A methionine on a helix of the target, a bacterial carbonic anhydrase, offers a nonpolar foothold in a site otherwise made largely of leucines, threonines and charged side chains. The binder is a nanobody. Every structure and outcome described here is predicted by computer, and none is measured.

Target sequence: MEHLIEGYRVYREKRWPELRALHRSLAQRGQAPQTLVIACADSRVDPATIFNADPGELFVVRNVANLAPPFEEAPGFHGVSAAIEFAVTQLQVQTIVVMGHAQCGGVAAALDDHVRDPHSFLDAWIGLLDTAKERVIHLDGDRHSALEYESIRVTLENLATFPFIQKAMRERDLKLVGMHYGVADGSLELLDTETGDFNPVL

Starting nanobody: EVQLVESGGGLVQPGGSLRLSCTASGMLFILSSMGWYRQAPGNQRELAATIYPGGDTKYADSVKGRFTISRDKNTVYLQMNSLKPEDTAVYYCHLKSNLETPGGNEYWGQGTQVTVSS

Folding the sequences together gives this model.
């Protein structure tokens, strides 16, 4: 606990004076981010840090393996779907970014051939990767990397099953973006419409 | 590169039917709208029908009730019934993606001729 409080004191001394006017404005008018970022909870992949974002720029959802479930009328994964709904219908974000990353622990868990525990929240959540795993499990070579990329594609596919996302895509040209972040080298790749593959930002 | 391969055009008598198909190569189709535009000689290209992500459709008033657009993954179909001479045009497959990339998000086919003549 003491380490966190000291971090706050440093933030309060060194960063807050530069951010004070922005925070006051955000408190008075409310937030208006234009981007929802769905990212992994992995401690190495903070979206605000990676995108050099100020407070108010990003609406962020973080979970194991940067996933969204498909749309459900009787929701089983309420928290993630509720955040997506708020971002799209209330904040009216213009872009949804799904950012996956290298060396993802959730991807490793999905590739582990352990017997699933029906009482495990993690096993149930990782089951959202089953479709992606089926697409890549027969590949020779680096299945871990292949599943990292495929998890982003499946998450984008699941987002497209949400009626309010479909409406936003049709009526206000809501854009989706797939990204992959390299934890070792800081690289960033984008999912390319033409090839269906990921290409460096440069 | 995204390629749109069209088929199904031809010559038909008034009141007849044709079915167009268009297949897109590669990529995430669930994030794309697909459809057809048509261009008669001397006219500008106009929307005939489109199907959006999630399955909602839009039709030009001139074809509503006669044309039906449908989709199976990366292939879009246009069933054209009760064809009229006014439907004579080149029909272009169109794909627009909501997936944002540097390479662009909108693609056109080469066109297929539909001729309705007695």
């Amino acid at each position: 606990m003491e380490h966190l409080i000291e971090g706050y004191r440093v933030y309060r001394e060194k960063r807050w004076p530069e951010l004070r006017a922005l925070h006051r404005s955000l408190a008075q008018r409310g937030q208006a981010p234009q981007t929802l970022v769905i990212a992994c909870a992995d401690s190495r992949v903070d979206p605000a840090t990676i995108f050099n974002a100020d407070p108010g720029e990003l609406f962020v959802v973080r979970n194991v393996a940067n996933l969204a479930p498909p749309f459900e009328e009787a929701p089983g994964f309420h928290g993630v779907s509720a955040a997506i709904e708020f971002a799209v219908t209330q904040l009216q974000v213009q872009t949804i970014v799904v950012m996956g990353h290298a060396q993802c622990g959730g991807v490793a868990a999905a590739l582990d051939d352990h017997v699933r525990d029906p009482h495990s929240f993690l096993d149930a959540w990782i089951g959202l990767l089953d479709t992606a795993k089926e697409r890549v499990i027969h590949l020779d070579g680096d299945r871990h990397s292949a599943l990292e990329y495929e998890s982003i594609r499946v998450t984008l596919e699941n987002l497209a099953t949400f009626p309010f996302i479909q409406k936003a895509m049709r009526e206000r040209d809501l854009k989706l973006v797939g990204m992959h972040y390299g934890v070792a080298d800081g690289s960033l790749e984008l999912l390319d419409t033409e090839t269906g593959d990921f290409n460096p930002v440069l | 590169e995204v390629q749109l391969v069209e088929s199904g055009g031809g010559l038909v008598q008034p009141g007849g039917s044709l079915r167009l198909s268009c297949t897109a190569s590669g990529m995430l189709f669930i994030l794309s709208s697909m459809g057809w535009y048509r261009q008669a000689p001397g006219n500008q290209r106009e929307l005939a029908a489109t199907i959006y992500p999630g399955g909602d459709t839009k039709y030009a008033d001139s074809v509503k009730g006669r044309f039906t657009i449908s989709r199976d993954k990366n292939t879009v179909y246009l069933q054209m019934n009760s064809l009229k001479p006014e439907d004579t045009a080149v029909y272009y497959c169109h794909l627009k993606s909501n997936l944002e990339t540097p390479g662009g998000n909108e693609y056109w086919g080469q066109g297929t001729q539909v001729t309705v003549s007695s």

Numbering runs sequentially along each chain, not by an antibody scheme. Residues named here with numbers up to 118 are the binder's, and higher ones, including that methionine, M169, are the target's. Each mutant is built on and compared with the reference, the best design so far.

## E100K

Problem: In CDR3, E100 lies against target K175 and forms a backbone hydrogen bond with L176. What does E100K do?

Solution: Predicted affinity decreases sharply, and the reference stands. Lysine keeps both contacts, so the likely cost is placing a positive charge beside K175.

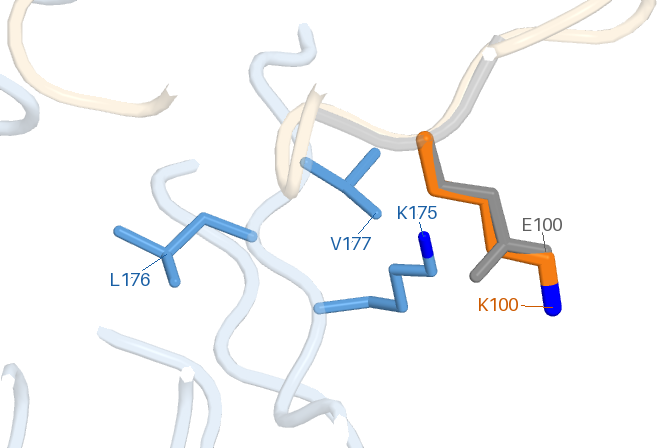
E100K beside target K175, L176 and V177, with the old side chain gray, the new one orange and target residues blue. In every panel, a dashed line is a polar contact in that particular model; the text counts only contacts that most of the models share.

## Y52W

Problem: Y52 in CDR2 rests on target R170. How does the larger ring of Y52W fare?

Solution: Predicted affinity is essentially unchanged, so tyrosine stays. Tryptophan touches the same arginine and finds no new partner.

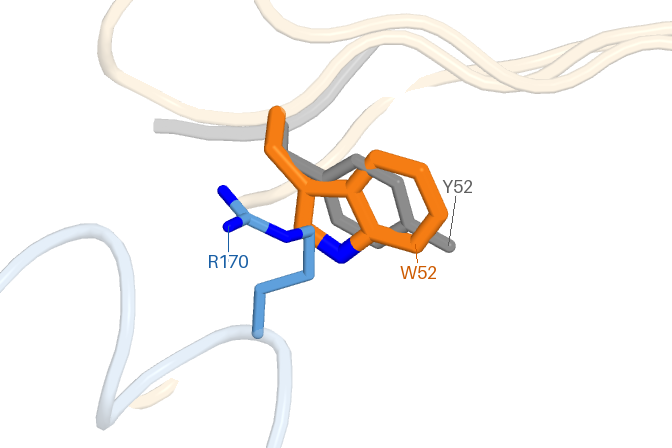
Y52W beside target R170.

## L28F

Problem: L28 in CDR1 touches target L156 and E157. What follows from L28F?

Solution: Predicted affinity increases, and this mutant becomes the reference. F28 meets R153, L156 and L191, and its backbone bonds with that of T193. The gain may owe more to how the loop settles than to the ring itself.

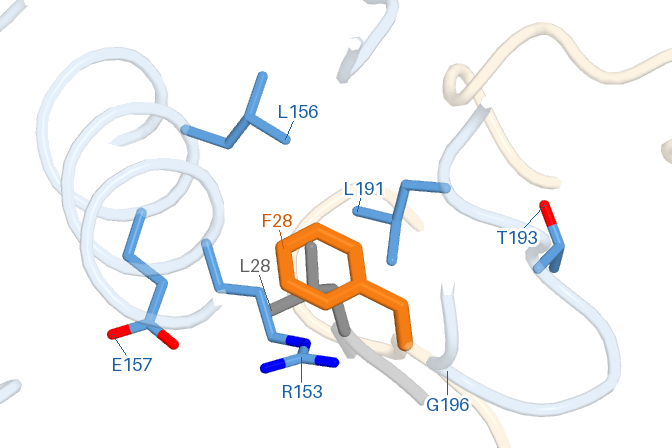
L28F among target R153, L156, E157, L191 and T193.

## F28P

Problem: F28 now bridges target R153, L156 and L191 and bonds with T193. What happens with F28P?

Solution: There is a large decrease in predicted affinity, and F28 is retained. Proline makes no lasting target contact, probably because it has little reach and no backbone NH to donate.

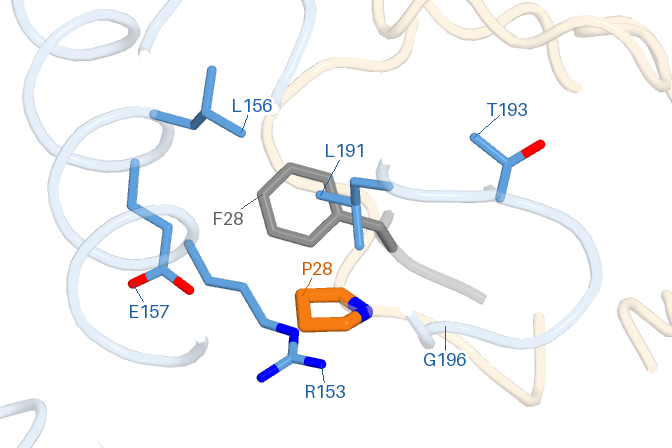
F28P with target R153, L156, L191 and T193.

## Y107R

Problem: Y107 in CDR3 lies against target E194 and hydrogen-bonds to it. How does Y107R compare?

Solution: Predicted affinity decreases, so tyrosine remains. Arginine forms a salt bridge with E194, but binder M27 loses touch with that glutamate. The charge pair apparently cannot make up for the lost packing.

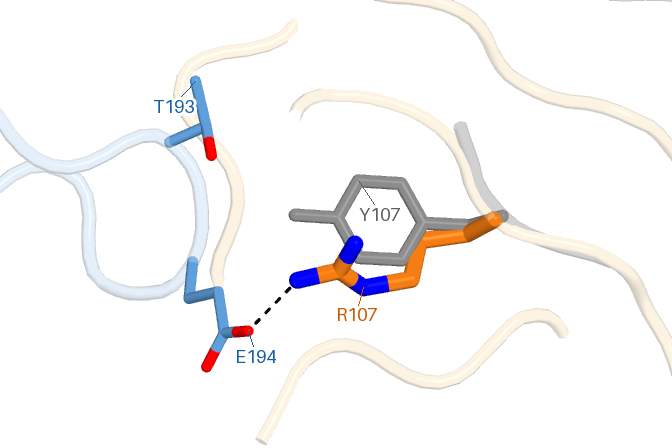
Y107R near target T193 and E194.

## P53V

Problem: P53 in CDR2 sits against target M169. What is the effect of P53V?

Solution: The replacement increases predicted affinity and joins L28F in the reference. Valine touches the same methionine, so the contacts do not explain the gain. A closer fit or a less constrained backbone may contribute.

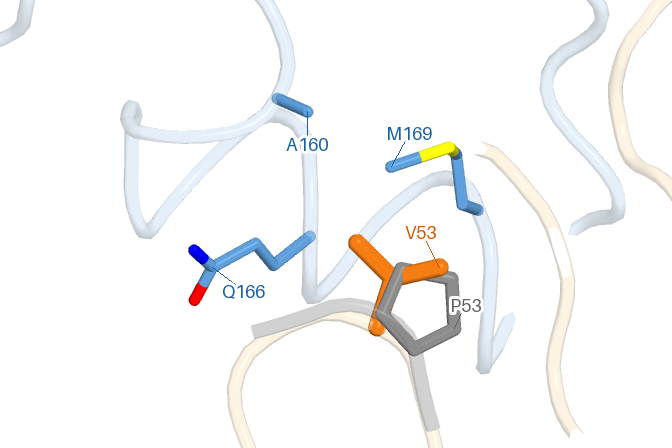
P53V with target A160, Q166 and M169.

## S97F

Problem: S97 in CDR3 only grazes target K175 and T193. What does the added bulk of S97F bring?

Solution: It decreases predicted affinity and is dropped. The ring hardly reaches K175, while binder L31 leaves L176 and N98 loses its bond to the M169 backbone. The bulk seems to unsettle its neighbours.

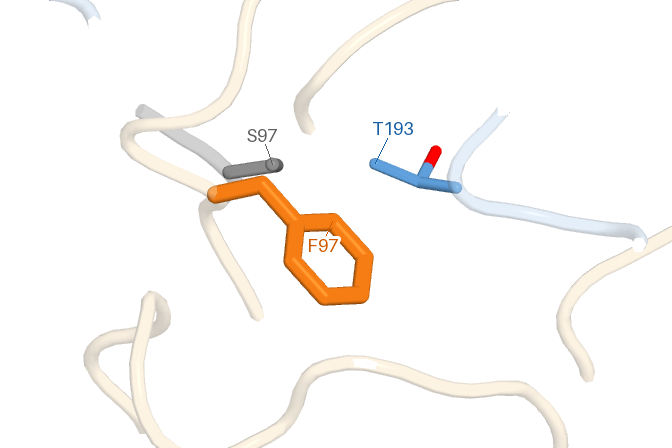
S97F near target T193.

## F28L/L99S/P102F

Problem: F28 contacts target R153, L156, L191 and T193, L99 touches L191 and T193, and P102 rests on L190. How does F28L/L99S/P102F do?

Solution: Predicted affinity decreases steeply, and none of the replacements is kept. S99 bonds to the L176 backbone as binder E100 loses its own bond there. L28 and S99 touch T193 but not L191, and F102 trades L190 for D192 and N199. Lost nonpolar contact is a plausible cause, though no single replacement can be blamed.

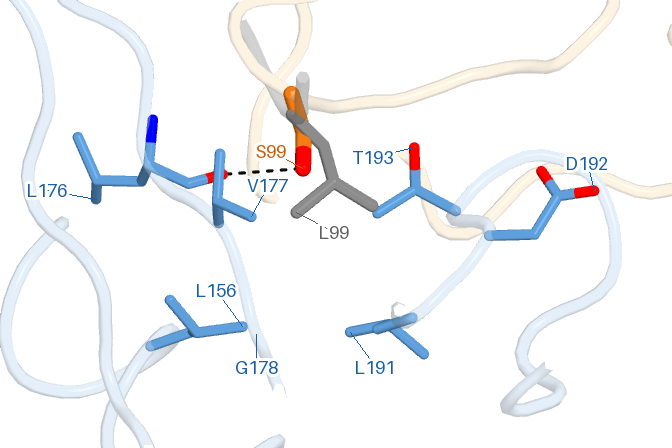
L99S among target L156, L176, L191 and T193.

## T101S/P102L/G103S

Problem: T101 skims target L191, D192 and T193, P102 contacts L190, and G103 brushes E194. What comes of T101S/P102L/G103S?

Solution: An increase in predicted affinity brings all three into the reference. S101 touches D192 and hydrogen-bonds to the side chain and backbone of T193. L102 stays on L190, while S103 bonds to D192 and lies against E194. Small hydroxyls appear to suit this polar stretch, but the credit belongs to the set.

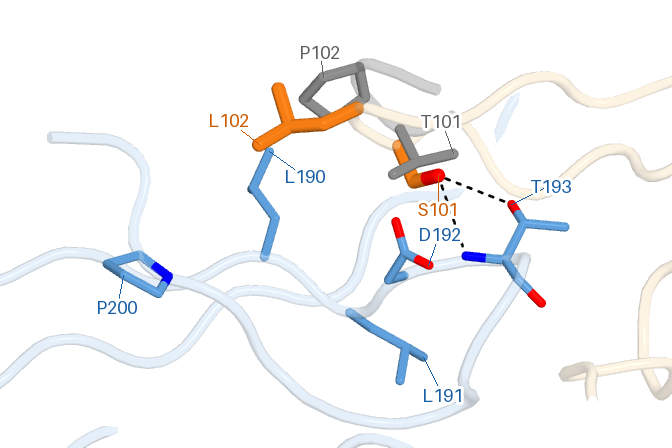
T101S and P102L beside target L190, D192 and T193.

## L31M

Problem: L31 in CDR1 leans on target L176. What does L31M change?

Solution: Predicted affinity decreases, and leucine stays. Methionine keeps L176 and also reaches L156, so the contacts leave the loss unexplained. Its more flexible chain may cost more to hold in place.

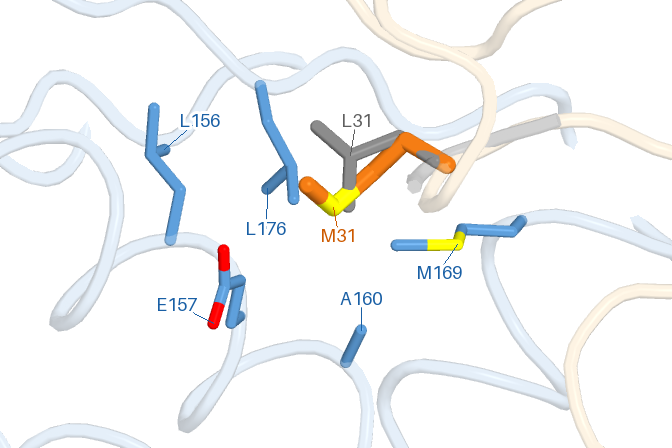
L31M with target L156, M169 and L176.

## N98L

Problem: N98 in CDR3 touches target M169, hydrogen-bonds to the backbones of M169 and L174, and pairs its own backbone with L176. How does the similarly sized N98L fare?

Solution: Predicted affinity decreases greatly, leaving the reference as it is. Leucine contacts M169 and L176 and keeps the backbone pairing, but cannot make the amide's hydrogen bonds. It probably covers polar backbone groups without satisfying them.

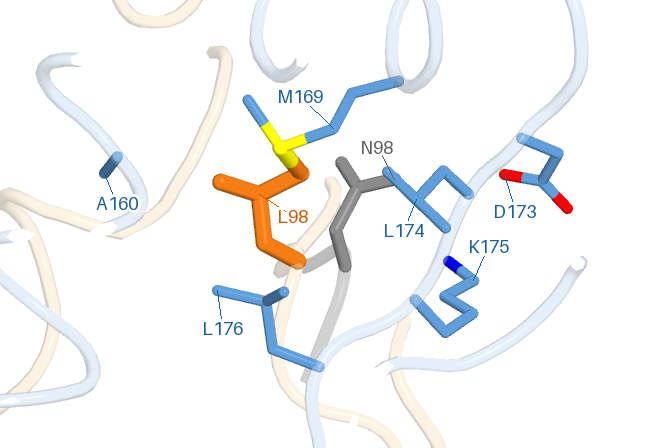
N98L among target M169, L174 and L176.

## S103Y

Problem: S103 bonds to target D192 and touches E194. What is the result of S103Y?

Solution: The mutant shows decreased predicted affinity and is set aside. Tyrosine lies against both acids without the hydrogen bond, and binder S101 loses its bond to the T193 backbone. A small donor seems to fit better.

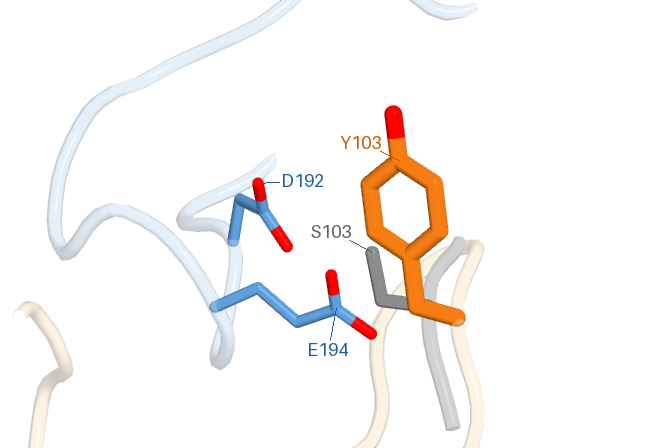
S103Y beside target D192 and E194.

## F28L

Problem: In the current reference, F28 touches target R153 and L191 and bonds with the T193 backbone. What does F28L do on its own?

Solution: Predicted affinity holds about level, and F28 stays. Leucine contacts L191 and G196 and keeps the T193 bond, which it lacks in the starting design. This suggests that either side chain serves once the loop sits this way.

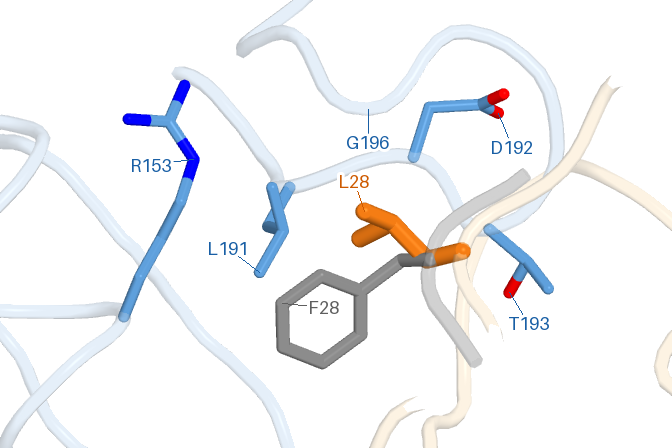
F28L with target R153, L191, T193 and G196.

## I30K/N98L/Y107P

Problem: I30 touches target E157, N98 bonds to M169, L174 and L176, and Y107 holds E194. Where does I30K/N98L/Y107P lead?

Solution: It leads to a large decrease in predicted affinity and is not carried forward. K30 forms a salt bridge with E157 but nears the like-charged R135. L98 contacts A160, M169 and L176 without the amide's bonds, and P107 has no stable partner. N98L is costly alone, so it likely accounts for part of the loss.

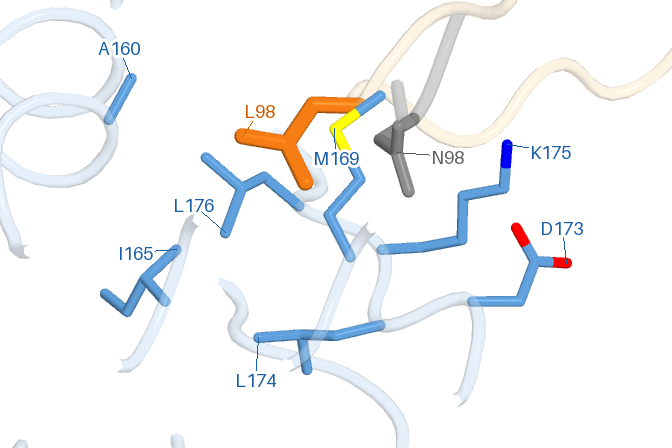
N98L among target A160, M169, L174 and L176.

## G26Q/V53L/N98R

Problem: G26 lightly brushes target E194 and T195, V53 rests on M169, and N98 bonds to M169, L174 and L176. How does G26Q/V53L/N98R compare?

Solution: Predicted affinity decreases markedly, and the reference is unchanged. Q26 scarcely meets E194, and L53 stays on M169. R98 gains a salt bridge with D173 but lacks the L174 bond, while binder M27 and F28 lose their holds on T193. Either loss could matter, and the replacements cannot be separated.

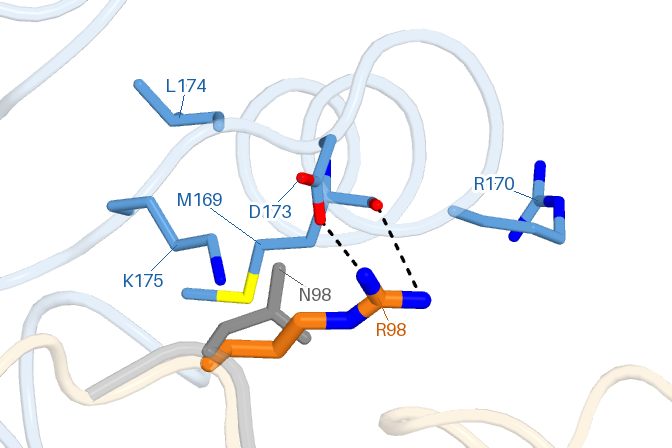
N98R beside target M169, D173 and L174.

## The resulting design

The best design carries L28F/P53V/T101S/P102L/G103S. Its predicted affinity is greatly increased over the start, and its interface is modelled with confidence.

Final sequence: EVQLVESGGGLVQPGGSLRLSCTASGMFFILSSMGWYRQAPGNQRELAATIYVGGDTKYADSVKGRFTISRDKNTVYLQMNSLKPEDTAVYYCHLKSNLESLSGNEYWGQGTQVTVSS

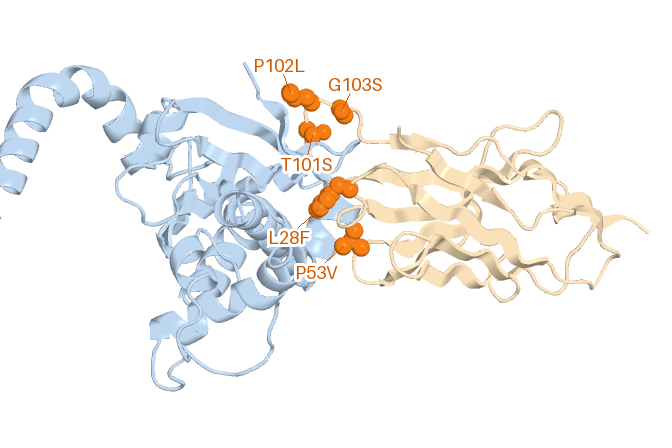
The whole final complex, with the target pale blue, the binder pale orange and side chains that differ from the start as orange spheres.

## What does this target want from a binder?

The predictions favor a CDR3 that hydrogen-bonds to the target's backbone. Binder positions 98 and 100 pair with L176, with asparagine at 98 to reach M169 and L174 and glutamate at 100 beside K175. Serines at 101 and 103 around a leucine at 102 are favored as a set along target L190 to E194, with tyrosine at 107 on E194.

Nonpolar side chains complete the modelled interface: phenylalanine or leucine at 28 and leucine at 99 on L191, leucine at 31 on L176, and valine at 53 on M169.

The predictions disfavor lysine at 100, proline at 28, leucine at 98, methionine at 31, arginine at 107 and aromatic bulk at 97 or 103. An added contact or salt bridge does not ensure higher predicted affinity, especially when existing hydrogen bonds or packing are lost.